# Designing a minibinder against a Prevotella amnii transposase domain

A phenylalanine on a helix near the target's C-terminus sat in the middle of the site, among other aromatic side chains. The target was an ISXO2-like transposase domain-containing protein from Prevotella amnii, possibly just one domain of it. All structures and binding outcomes here were computed, not measured.

Target sequence: MIYYYYQNPNSITHKDIIDNKLIKSRFIYSINTYANAVKRVEGHIKYEAWALWKLYRCMFSVRYYAKGTKFENLVEIIIKQVHNKYWKKVKKNNNLSLTQKSFMYFFMSFPQFYKILLFIH

Starting binder, 91 residues: MSSSSSSSAEREQMKIILIFQLTMLKILLKETKSPEIRRRIERALEIVRRIMASVEPGGDREEIEEKILDSMDPLEDIRDDFLEDRRRRRS

Here is the predicted structure of the unmutated complex.
Amino acid sequence: MIYYYYQNPNSITHKDIIDNKLIKSRFIYSINTYANAVKRVEGHIKYEAWALWKLYRCMFSVRYYAKGTKFENLVEIIIKQVHNKYWKKVKKNNNLSLTQKSFMYFFMSFPQFYKILLFIH
Amino acid sequence: MSSSSSSSAEREQMKIILIFQLTMLKILLKETKSPEIRRRIERALEIVRRIMASVEPGGDREEIEEKILDSMDPLEDIRDDFLEDRRRRRS
């Protein structure tokens, strides 16, 4: 409860208008942070699954908040590069379920399902 | 019991994911104006349908899951080419 009352920015601050400087520094930094976490845990299959899941969840969030901003195209380029780099590792990781892998792929990669699933995009 | 074989619940999940792929490909098939992209979509549909038919009791779960995941890879290329083709065409 406290989080939602104090943190109502999840829906308002991040959706409405985000300063271009804040988006670039915070969103790109967040993606890089999780990508670096994947590199640090490489070869530790259980920790790697957790890091990959977090990386993809971060990219989902960044895409959502970048929608309608001037960073939308830059964010899409970065997300595609990161997804292309890590997708094979996601597929081969036995600590991620088929369902998790499928959602990671479809939410990242398929624009009409992206529209359908979120339907405000 | 074999750890590589699939349960009824796992096979149902596999089929749901495959149906989702078919739905995505059929949407693209309806929307594409390119004969080349249409042919690639039709080949992808054939592959997904073959995987769907192979989801049976006694099948190797890991092998089938790998095929399901690998069948997704062409979808990204098809998506990219569809979007590029649409951008070049006058709406």

Binder helix 1 lay against target L98, S102, F106, F110 and F113. Helix 3 ran along target Y105 and formed salt bridges with target K80 and K91. Each step edited the running best, initially this starting binder.

## Step 1

Where Q13->S and L69->G were made, predicted affinity fell steeply. Binder Q13 had only grazed target T99, while L69 had rested against target K91, L98 and K101. The variant could not be placed confidently. Glycine removes that packing and destabilizes helices, making it the likelier cause.

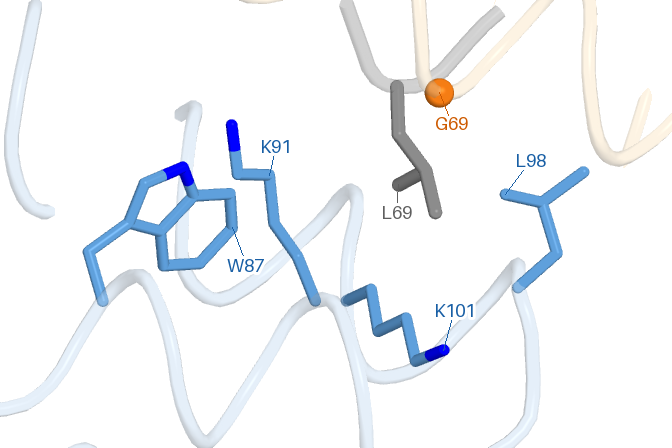
L69->G beside target W87, K91, L98 and K101, with the old side chain gray, the new one orange and the target blue. These views use one predicted model apiece and draw its polar contacts as dashes; the discussion ignores those that don't recur across predictions.

## Step 2

The pair D70->N and D73->E probably made a worse binder, by prediction. On helix 3, N70 reduced a salt bridge with target K91 to a hydrogen bond. E73 kept its own bridge to that lysine but lost the hydrogen bond to target W87. Either loss may have mattered.

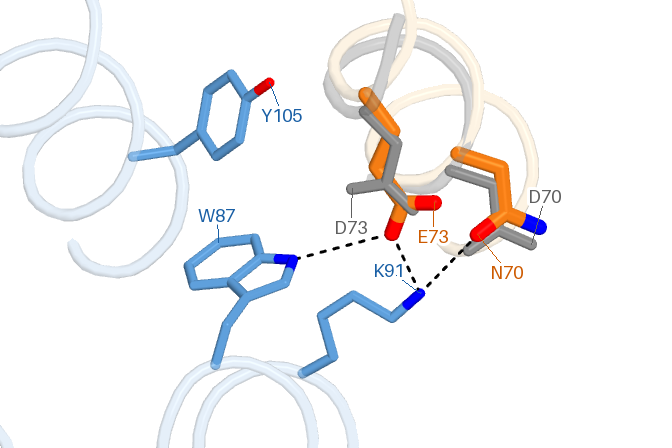
D73->E and D70->N with target W87, K91 and Y105.

## Step 3

With E65->V, I68->V and L83->W included, the binder was predicted to underperform the running best badly. No reliable pose emerged. Binder E65 and I68 had both touched target L98, which shorter valines might not reach. Tryptophan also added bulk where L83 had made no lasting contact.

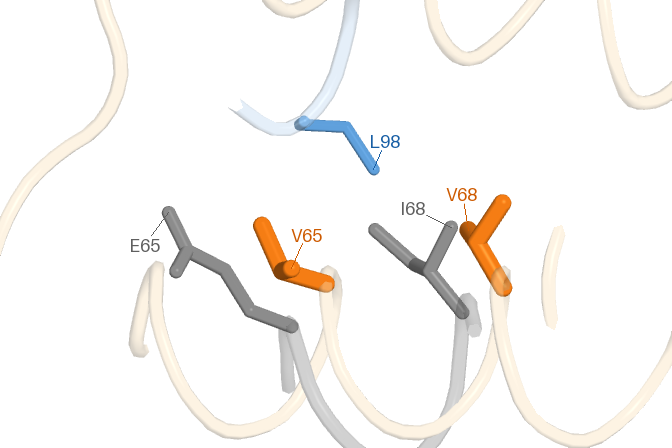
E65->V and I68->V near target L98.

## Step 4

Introduced into the running best, D70->L and L75->I produced a predicted loss in binding. Binder I75 still met target Y105 and F110, but L70 gave up the salt bridge to target K91 and found no replacement. That echoed step 2, although binder M72 also slipped off target F106.

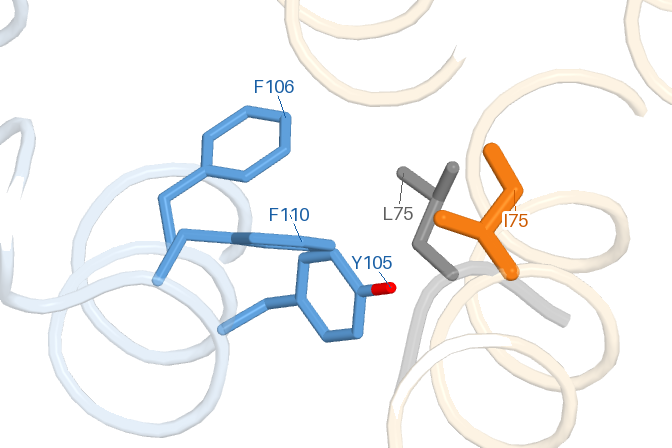
L75->I with target Y105, F106 and F110.

## Step 5

On a quick pass, I17->V, F20->M, M24->K and L75->I seemed to hurt predicted binding severely. These binder positions had covered target L98, S102, Y105, F106, F110 and F113, and the variant's placement was uncertain. A charge at position 24, among the target's phenylalanines, was a plausible but unisolated cause.

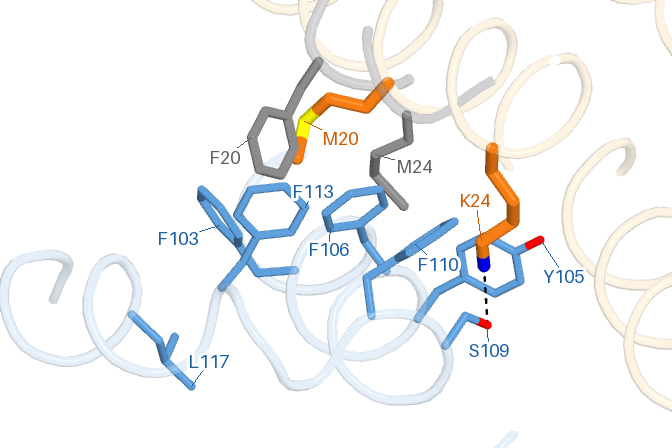
M24->K and F20->M facing target F106, F110, F113 and their neighbors.

## Step 6

Where D80->E and L83->R were made, modelled affinity dropped sharply. Binder D80 had paired with target K80, while L83 had no stable partner. Glutamate might have mismatched that spacing, or arginine repelled the lysine, but there was no trustworthy pose to check.

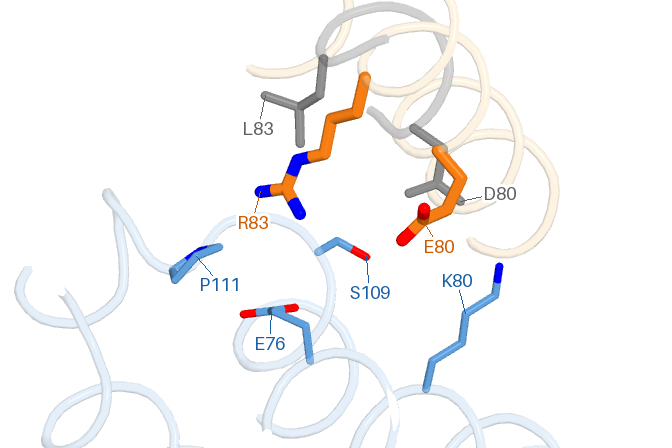
D80->E and L83->R near target E76, K80, S109 and P111.

## Step 7

The pair F20->K and L28->M probably made a better binder, by prediction, and was carried forward. Binder F20 had lain against target F106 and F113. K20 kept the first and reached target L117 and I120, plausibly because lysine's long carbon chain can pack while its charge stays exposed. Binder T23 also met target I120, whereas M28, like the leucine, only brushed target F110.

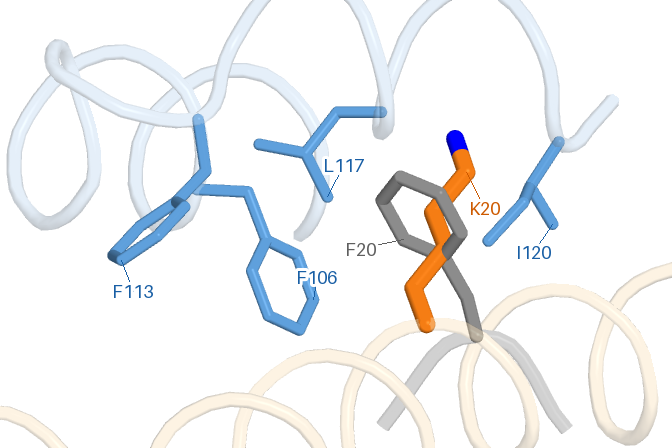
F20->K with target F106, F113, L117 and I120.

## Step 8

With I16->H and E65->M included, the binder was expected to trail the running best. Binder position 16 still touched target H121, and position 65 still touched target L98. The contacts did not explain the decline.

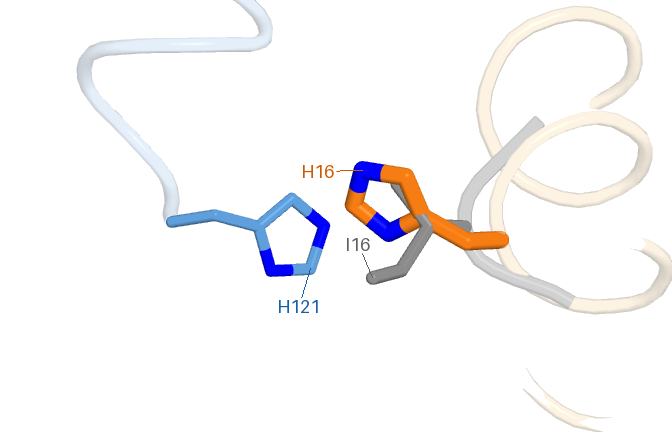
I16->H beside target H121.

## Step 9

Introduced together, A9->R, L75->Q and E76->M produced a predicted gain in binding and were kept. Binder Q75 exchanged packing on target F106 and F110 for a hydrogen bond to target Y105. M76 gave up glutamate's hydrogen bonds to target H83, Y105 and S109 and leaned on that histidine instead. Binder M72 shifted from target F106 to W87, and R9 stayed clear of the interface. The swap of polar and nonpolar positions may have suited the tyrosine's surroundings better.

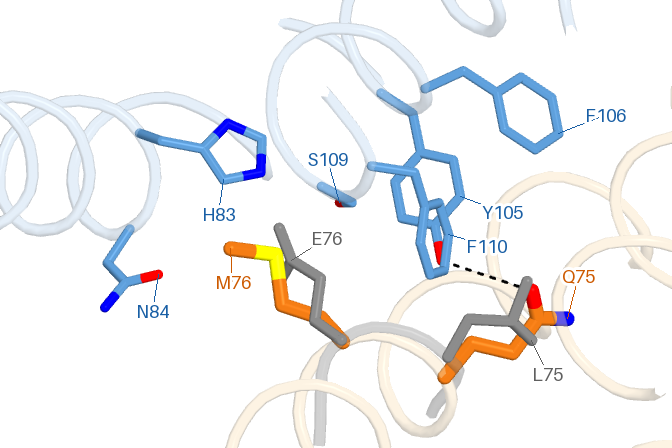
E76->M and L75->Q with target H83, Y105, F106, S109 and F110.

## Step 10

At first look, I17->V, M24->I, I47->T and E56->K seemed to help predicted binding, and all were retained. Binder V17 and I24 each added target F106 to their contacts, with I24 also holding target F110, F113 and L117. T47 on helix 2 and K56 in a loop made no lasting contact. Closer packing around the phenylalanine was a reasonable explanation, though no edit was isolated.

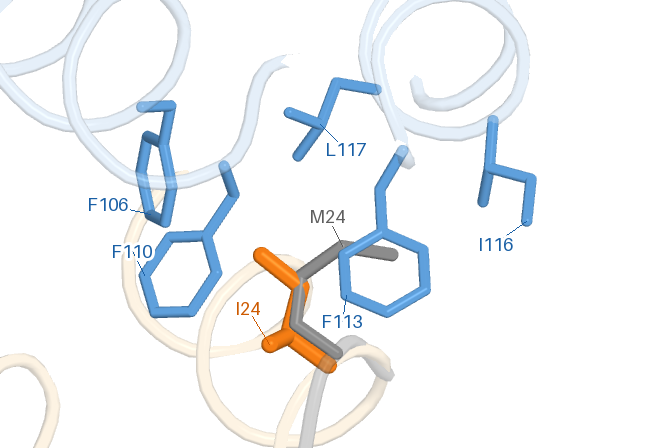
M24->I among target F106, F110, F113, I116 and L117.

## Step 11

Where I19->M and L83->K were made, predicted affinity was roughly preserved, and the running best stood. Before and after, binder position 19 merely skimmed target I120, and position 83 skimmed target Q112. Such peripheral contacts presumably had little to gain or lose.

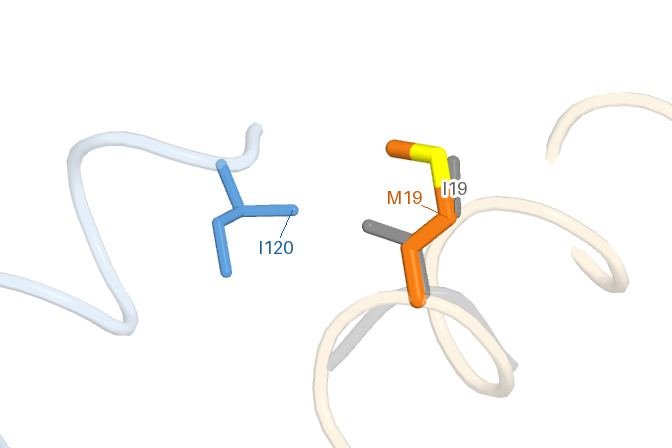
I19->M near target I120.

## Step 12

The pair K20->E and I24->A probably made a far worse binder, by prediction. Binder E20 formed hydrogen bonds to target S102 and H121 but left target F106 and I120. The small A24 lost target F106 and L117, and binder V17 also left F106. The new polar contacts apparently could not repay uncovering that ring.

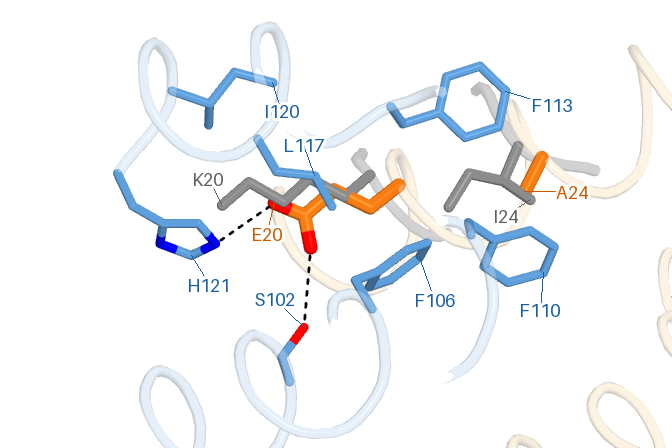
K20->E and I24->A with target S102, F106, L117, I120 and H121.

## Step 13

With I24->L, E65->L and L69->T included, the binder was predicted to fall well behind the running best. Binder L24 and L65 kept their predecessors' partners. The shorter T69 held target K91 but lost L98 and K101, and binder M72 lost its backbone hydrogen bond to target Y105. As in step 1, trimming position 69 was suspect, though leucine's shape at 24 could also have counted.

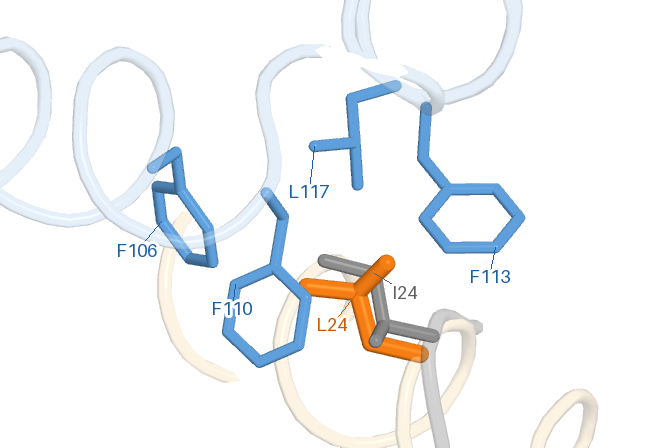
I24->L with target F106, F110, F113 and L117.

## Step 14

Introduced into the running best, I16->E, Q21->G and D70->Q produced a large predicted loss in binding, with no dependable pose. The original side chains had contacted target H121, F106 and K91, respectively. Stripping cover from the phenylalanine, putting glycine in helix 1 and removing a salt bridge could each have contributed.

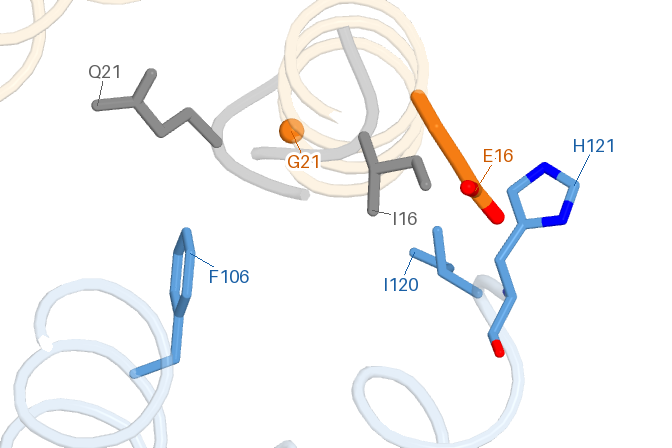
I16->E and Q21->G laid onto the earlier design's pose, near target F106, I120 and H121.

## Step 15

On a quick pass, R79->Y and L83->A seemed to help predicted binding, and both were adopted. Binder R79 had touched target S109 and F110 but sat near the like-charged target K80. Y79 spread across the target from S109 through the loop to F113 and hydrogen-bonded to the Q112 backbone. Binder F82, R86 and I27 gained target F113, Q112 and I116, respectively, while A83 remained marginal. A neutral ring plausibly fitted this loop better than a positive charge.

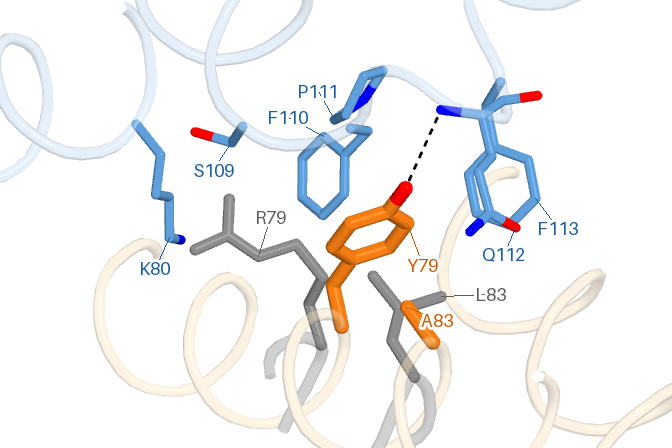
R79->Y and L83->A with target K80 and S109 through F113.

## Step 16

Where K20->Q and I24->L were made, computed affinity slid a long way. Binder Q20 kept target F106 but traded I120 and a hydrogen bond to H121 for one to S102. L24 retained only target F110, and binder T23 and I27 lost target I120 and I116. Helix 1 appeared to have loosened from the target's C-terminal end.

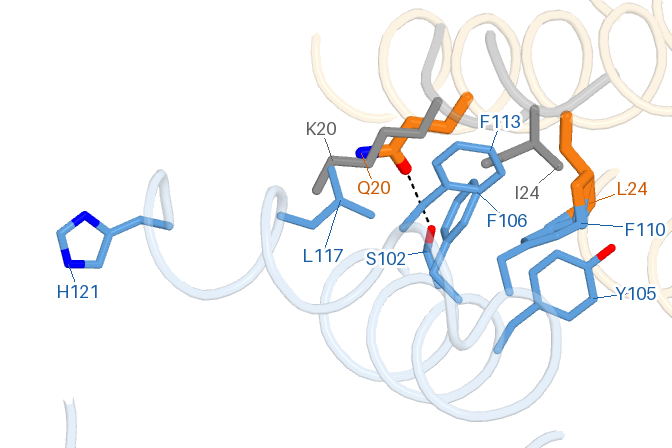
I24->L and K20->Q with target S102, F106, F110, F113, L117 and H121.

## What this target wants

The best design came from step 15, combining the edits of steps 7, 9, 10 and 15. It had a confidently modelled interface and was predicted to bind far better than the start.

Final binder: MSSSSSSSREREQMKIVLIKQLTILKIMLKETKSPEIRRRIERALETVRRIMASVKPGGDREEIEEKILDSMDPQMDIYDDFAEDRRRRRS

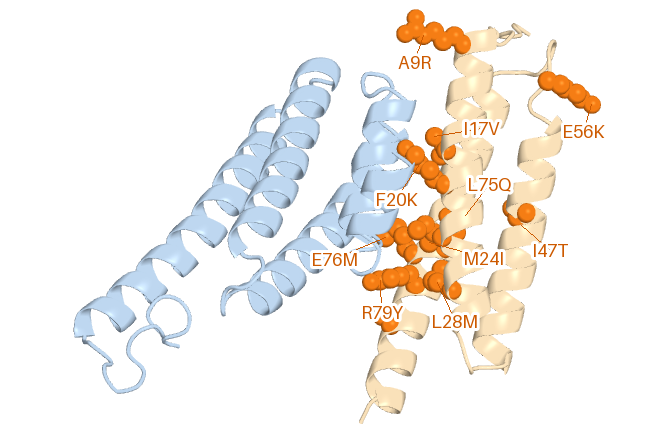
The final complex, with the target pale blue, the binder pale orange and side chains that differ from the start as orange spheres.

On binder helix 1, the predictions favored V17, Q21 and I24 around target F106, with the branched isoleucine also filling the patch of target F110, F113 and L117. They favored a long lysine at 20, reaching toward target I120 and H121.

On helix 3, they favored M72, Q75 and M76 around target Y105, mixing flexible nonpolar chains with hydrogen bonding, and aromatic Y79 against the target's loop. The best design also retained L69 and the aspartates at 70, 73 and 80, near target K91 and K80.

The predictions argued against shortening binder position 69, neutralizing 70, placing glycine at 21, or using lysine, alanine or leucine at 24. Glutamate or glutamine at 20, and tryptophan or arginine at 83, also appeared only in poorer designs. Every step combined edits, so these preferences remained inferences about individual positions.